# Reading a minibinder interface, swap by swap

The target is a bacterial Stage 0 sporulation protein A homolog.

Target sequence: MKKILIVDDEKNIILTLKMYLQKSGYETQVAINGIEAIDIAQDYMPDLIFLDIVLPKMSGYLVCEALKDQVSTKNIPIIFMSAKTQREDIEKALAVGGSDYITKPFTPDQIKKILDKYLKEAI

Starting binder: SRVDRLDRHGGTDAEVLALIEELIDEAKERAAEGGFSREEKAAAVLNLRVLQEWHRVFAEMAAQ

Predicted complex (target, then binder):
């Protein structure tokens, strides 16, 4: 069973995304801040991370950089979530090692496309 | 709160659908308020459409 870490502090986002992923056959864990995210990622070893850019105390950019700096977690695909849509914001997410970027609000189809792209073998 | 209960225990299908229905109702009330710019109105419509899509998908999953 593929494992997904959700990093977000917005309870409605956490609940809807967690329930969708679980009903879709994925194991999930949740982190509500950047320090928790790094700790959980090292222990849980998720196959994919959804990462909000705006987090309490530590930006998602810093979380991504920290995970990419460690051999054990650097190859985990990181998908940024953000309300920001400017080209500069997307470029920064990719520059710090993010694999992809989705905008809030996002749909179930957008999540499914990410899952197909990063967690499924070629059709 | 409903969010706190769902966060702590996970949710039944009915509890998740009820939460989304409440978010839809709140989004409709906000969309009915006057004084919005064109951008604010477009964002409110998008948010409502996204919530309705989540409701549809969760309802389908619950019926399986």

Every structure and binding outcome here is a computed prediction, with no laboratory measurement behind it.

## Helix 3, facing target Tyr20 and Pro105

What does L46R/V57Y do to the starting binder, our first parent, whose Leu46 rests on target Pro105 and Val57 on target Tyr20 and Pro108? Predicted affinity is lower. Both new residues keep those partners, but the binder shifts and its Met61 loses target Tyr20, suggesting that the added bulk fits poorly.

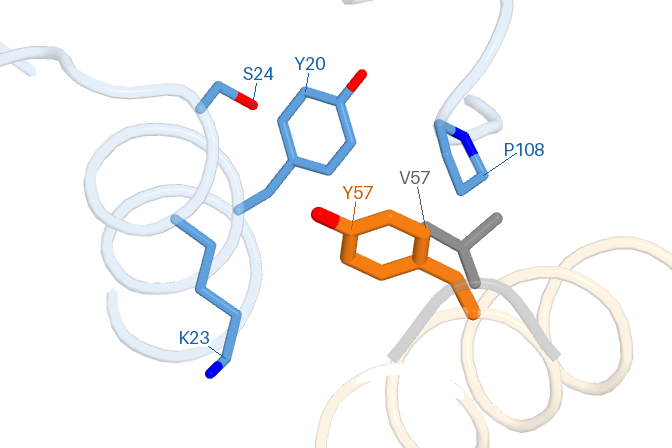
V57Y near target Tyr20 and Pro108, with the old side chain gray, the new one orange and target residues blue. Here and below, any dashes link polar atoms that lie close in one sampled model; the text follows the consensus of the predictions, so the two can differ.

Binder Phe58 touches target Thr16, Met19, Tyr20 and Lys23, and binder Met61 shares the last two, so how does F58H/M61T fare? Predicted binding is far weaker, and the binder cannot be placed reliably. Two smaller, more polar residues probably cover this greasy patch less well.

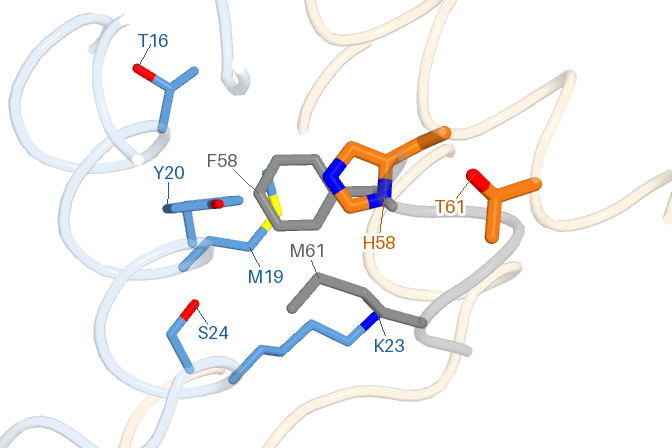
F58H/M61T beside target Thr16, Met19, Tyr20 and Lys23.

What about D7Q/V50M, where binder Asp7 grazes target Ile14 and binder Val50 sits against target Pro105 and Thr107? This variant ranks lower. Gln7 meets target Ile14 and adds hydrogen bonds with target Lys11 and Lys18, while Met50 keeps valine's partners. These contacts do not explain the drop.

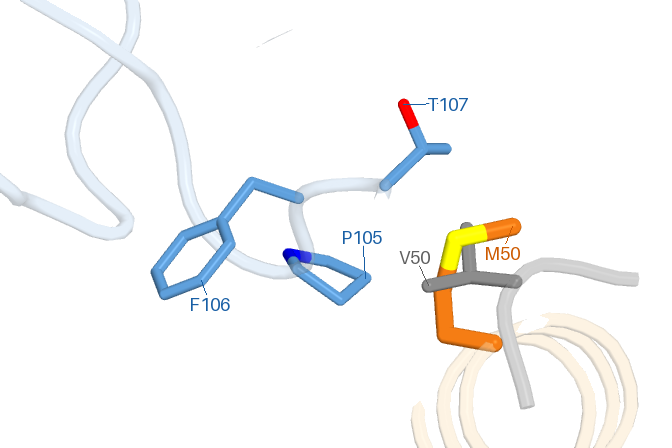
V50M beside target Pro105, Phe106 and Thr107.

How does G11F/V50Q compare, changing that same valine along with binder Gly11, a loop residue skimming target Met19? It is expected to reduce affinity greatly. The binder shifts, Phe11 finds no lasting partner, and Gln50 trades target Thr107 for a hydrogen bond to the target's Phe106 backbone. Either burying a polar amide or losing glycine's flexibility could be costly.

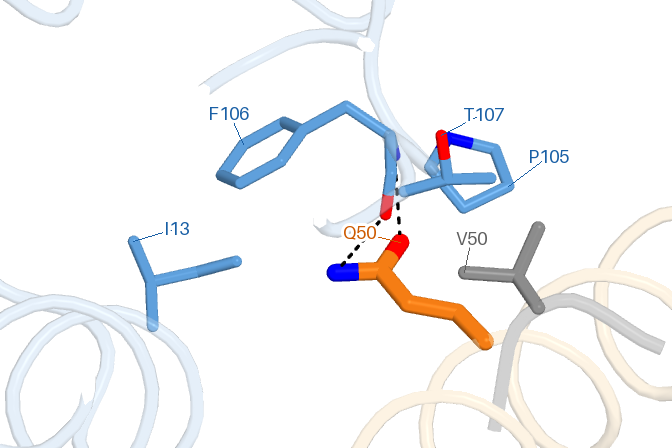
V50Q with target Ile13, Pro105, Phe106 and Thr107.

Binder Val3 touches target Lys11, while binder Trp54 nestles among target Tyr20, Phe106, Thr107, Pro108 and Ile111, hydrogen bonding to the Phe106 backbone. What follows from V3Q/W54K? Predicted affinity is far lower, with no dependable bound arrangement. Lysine probably cannot fill the space of tryptophan's broad ring, although the two swaps are not separated.

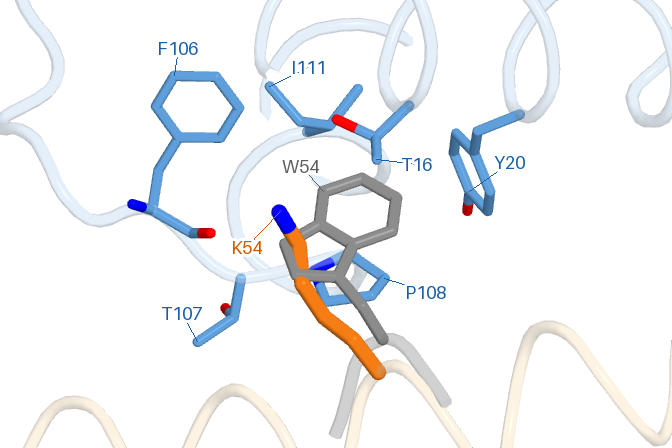
W54K laid onto the parent's pose, among target Tyr20, Phe106, Pro108 and Ile111.

Where does N47W/M61I land, given that binder Asn47 only brushes target Pro105 and binder Met61 lies on target Tyr20 and Lys23? It is predicted to bind more weakly. Trp47 engages target Ile13 and Pro105, but Ile61 retains only a faint touch on Lys23. The branched isoleucine may lack methionine's reach.

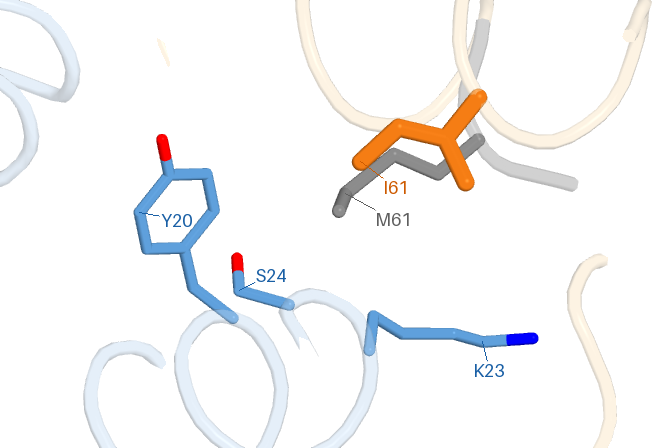
M61I near target Tyr20, Lys23 and Ser24.

## Helices 1 and 2, around target Lys11 and Leu15

Binder Leu19 leans on target Leu15, and binder Ile20 just reaches target Thr16, so does L19Q/I20V matter? Predicted affinity is essentially unchanged, and the parent stays. Both contacts persist, suggesting that glutamine's carbon stem can stand in for leucine here.

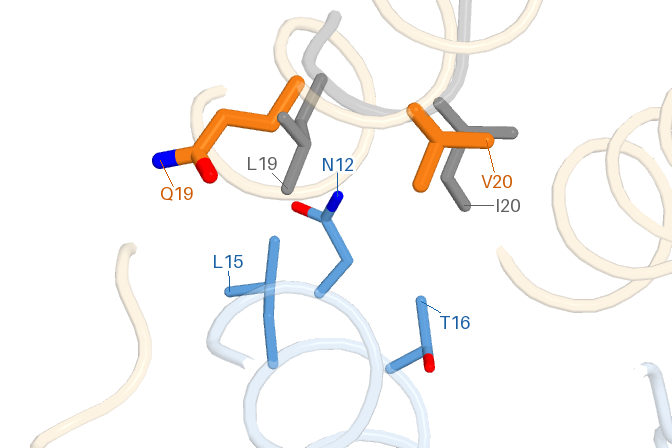
L19Q/I20V beside target Asn12, Leu15 and Thr16.

What happens when V3Y/M61E replaces the binder's valine on target Lys11 and its methionine on target Tyr20 and Lys23? Predicted binding is weaker. The binder repositions, Tyr3 has no stable partner, and Glu61 keeps only Lys23. A carboxylate may suit Tyr20's ring poorly, and new contacts from binder Leu6 and Val50 apparently do not compensate.

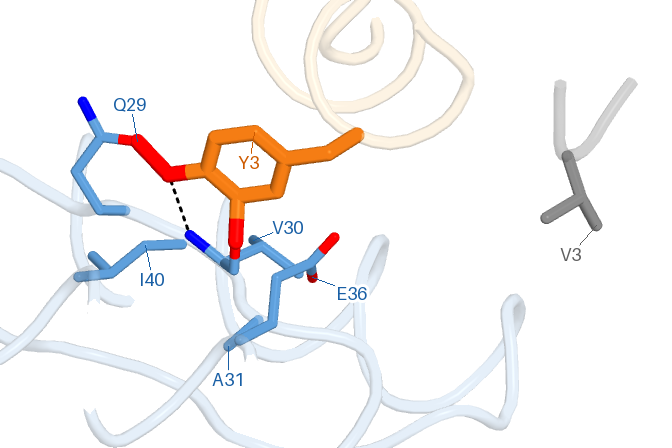
V3Y, with the parent laid onto the new pose, near target Val30, Glu36 and Ile40.

And D7I/L19Q, which changes the binder's aspartate at the fringe of target Ile14 and its leucine on target Leu15? Predicted affinity is far higher, and this becomes the parent. Ile7 settles against target Lys11, Ile14 and Leu15, its backbone hydrogen bonding to target Lys18, while Gln19 keeps Leu15. Since L19Q earlier appeared in a neutral variant, the new hydrophobic packing at position 7 is the likely cause.

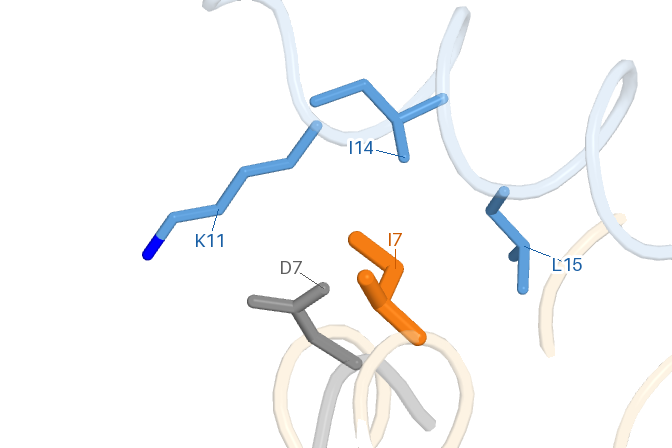
D7I with target Lys11, Ile14 and Leu15.

## Along the target helix from Lys11 to Tyr20

What does I7R/F58H do, replacing that isoleucine and the binder's ring over target Thr16, Met19 and Tyr20? It ranks below the new parent. Arg7 moves to target Val30 and Ile32 and forms a salt bridge with target Glu36, while binder Asp4 loses its bridge to target Lys11. His58 keeps the ring's partners. The new polar bonds probably cannot repay the lost hydrophobic burial.

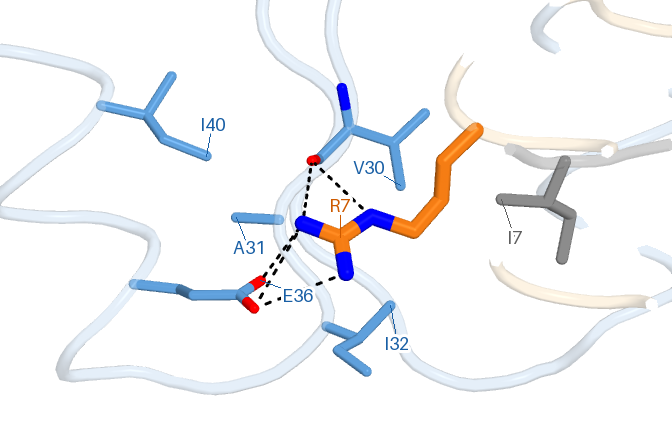
I7R, with the parent laid onto the new pose, near target Val30, Ile32 and Glu36.

How about L23F/F58L, altering binder Leu23 on target Asn12 together with the same Phe58? This variant is predicted to bind more tightly and takes over as parent. Phe23 spans target Lys11, Asn12 and Leu15, and Leu58 still covers target Thr16, Met19 and Tyr20. Elsewhere, binder Ile7 gains target Val30, binder Asp13 gains target Met19, and binder Arg8 pairs with target Glu36. Broader coverage at position 23 may help, though neither swap is tested alone.

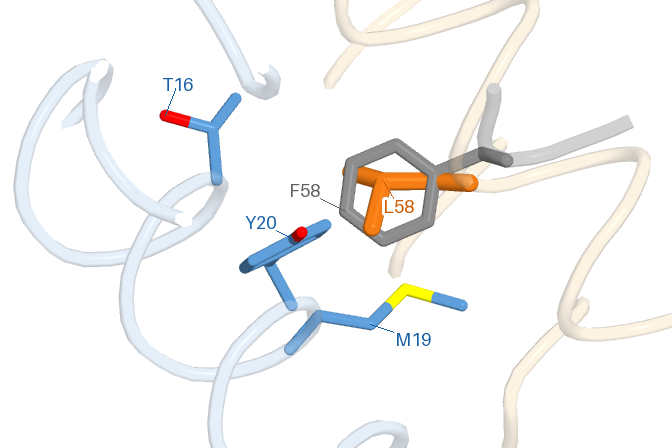
F58L against target Thr16, Met19 and Tyr20.

With binder Ile7 and Phe23 now sharing target Lys11 and Leu15, what comes of I7L/F23M? The pair is expected to reduce affinity. Met23 keeps the ring's partners, but Leu7 loses target Val30 and the backbone hydrogen bond to target Lys18. Shape seems to matter even among hydrophobic side chains.

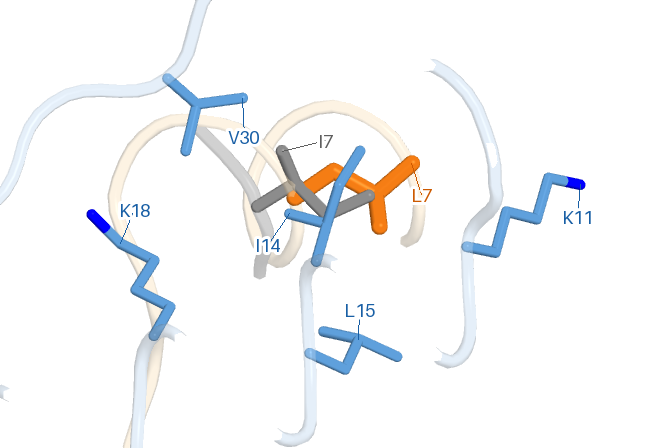
I7L among target Lys11, Ile14, Leu15, Lys18 and Val30.

## The binder's N-terminal end and middle helix

Binder Asp4 forms a salt bridge with target Lys11, and binder Arg8 forms one with target Glu36 while contacting target Val30 and Ile32. How does D4E/R8Y rank? About level with the parent, which is retained. Both bridges disappear, leaving only glancing contacts. Such charge pairs may add little because water competes for them.

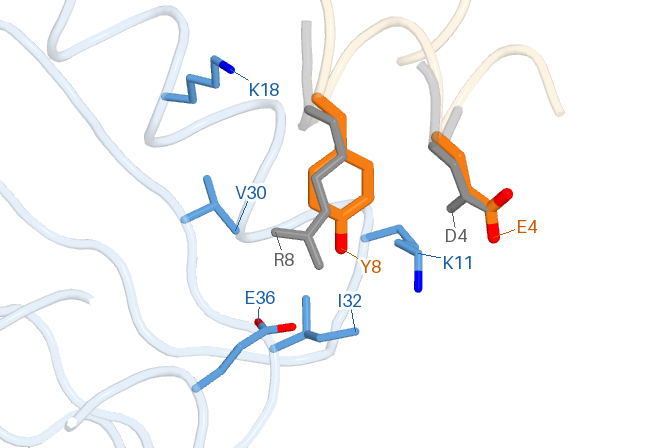
D4E/R8Y near target Lys11, Lys18, Ile32 and Glu36.

What is the effect of L6P/F23Y, when binder Leu6 touches target Leu15 and binder Phe23 covers target Lys11, Asn12 and Leu15? Predicted binding is weaker. Pro6 disengages, Tyr23 loses Lys11, and binder Val3 and Ile7 shed contacts too. Proline may distort the first helix, although tyrosine's hydroxyl could also contribute.

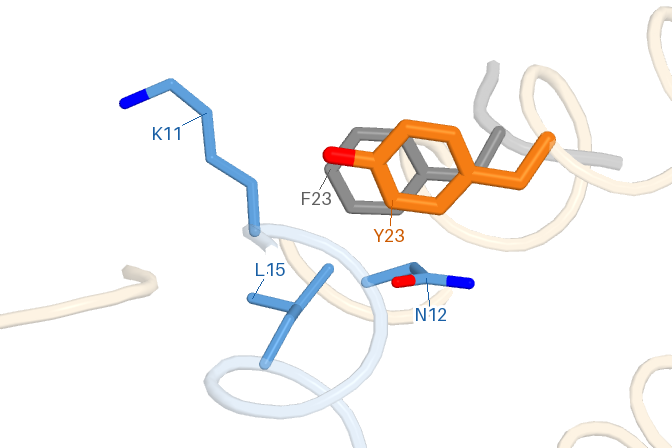
F23Y beside target Lys11, Asn12 and Leu15.

Does A31V/F36L change anything, given that neither binder Ala31 nor Phe36 consistently meets the target? Predicted affinity holds steady, and the swaps are not kept. The new residues also stay clear of the target, which probably explains the tolerance.

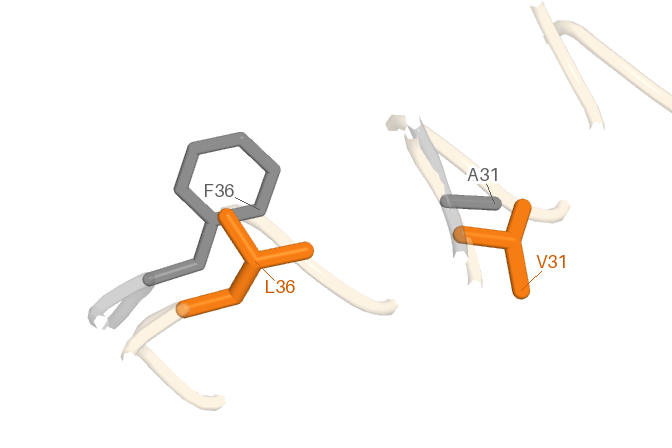
A31V/F36L, with no target residue close enough to draw.

What if L6A/V16A replaces binder Leu6 on target Leu15 and binder Val16 on target Met19? The variant ranks lower. Ala6 loses contact, Ala16 only skims Leu15 and Met19, and binder Ile7 gives up target Lys18 and Val30. Alanine is probably too short to cover this nonpolar surface.

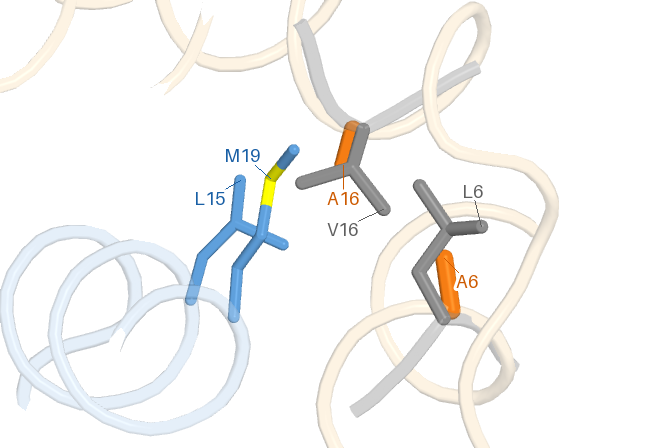
L6A/V16A near target Leu15 and Met19.

Binder Val16 and Leu58 both lie against target Met19, so how does V16E/L58E fare? It is predicted to bind far more weakly, and no reliable complex emerges. Placing two negative charges against a largely hydrophobic patch likely costs too much in lost hydration.

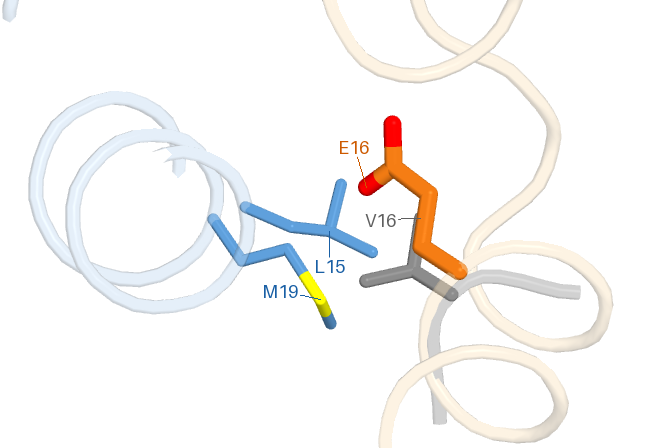
V16E beside target Leu15 and Met19.

## The interface as a whole

The best design carries D7I/L19Q/L23F/F58L, and its predicted affinity is far higher than the starting binder's.

Final sequence: SRVDRLIRHGGTDAEVLAQIEEFIDEAKERAAEGGFSREEKAAAVLNLRVLQEWHRVLAEMAAQ

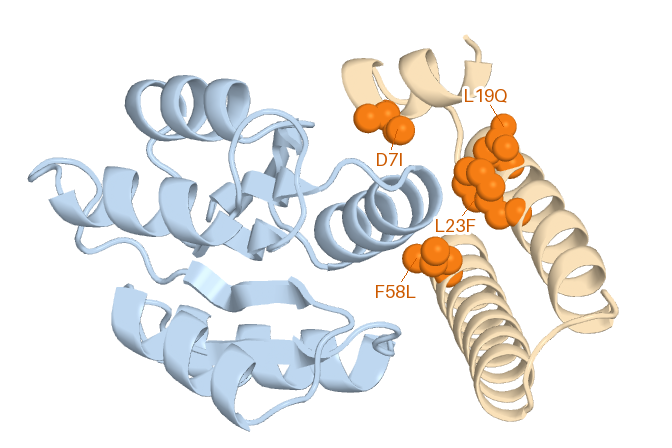
The final complex, with the target pale blue, the binder pale orange and side chains that differ from the start as orange spheres.

The predictions favor nonpolar coverage of the target helix from Lys11 to Tyr20. The clearest preference is isoleucine at binder position 7, against target Ile14 and Leu15. Binder Phe23 and Leu58 are favored as a pair, with Leu6 and Val16 covering target Leu15 and Met19.

On binder helix 3, they favor keeping the large Trp54 between target Tyr20 and Pro108, compact valines at 50 and 57, and a long, uncharged Met61. Because the swaps come in pairs, these individual preferences remain inferences.

Binder positions 4, 8, 19, 20, 31 and 36 appear to tolerate the swaps tried. The predictions argue against charges at binder positions 16, 54 and 58, against proline or alanine at 6, and against trading snug hydrophobic contact for extra hydrogen bonds or salt bridges.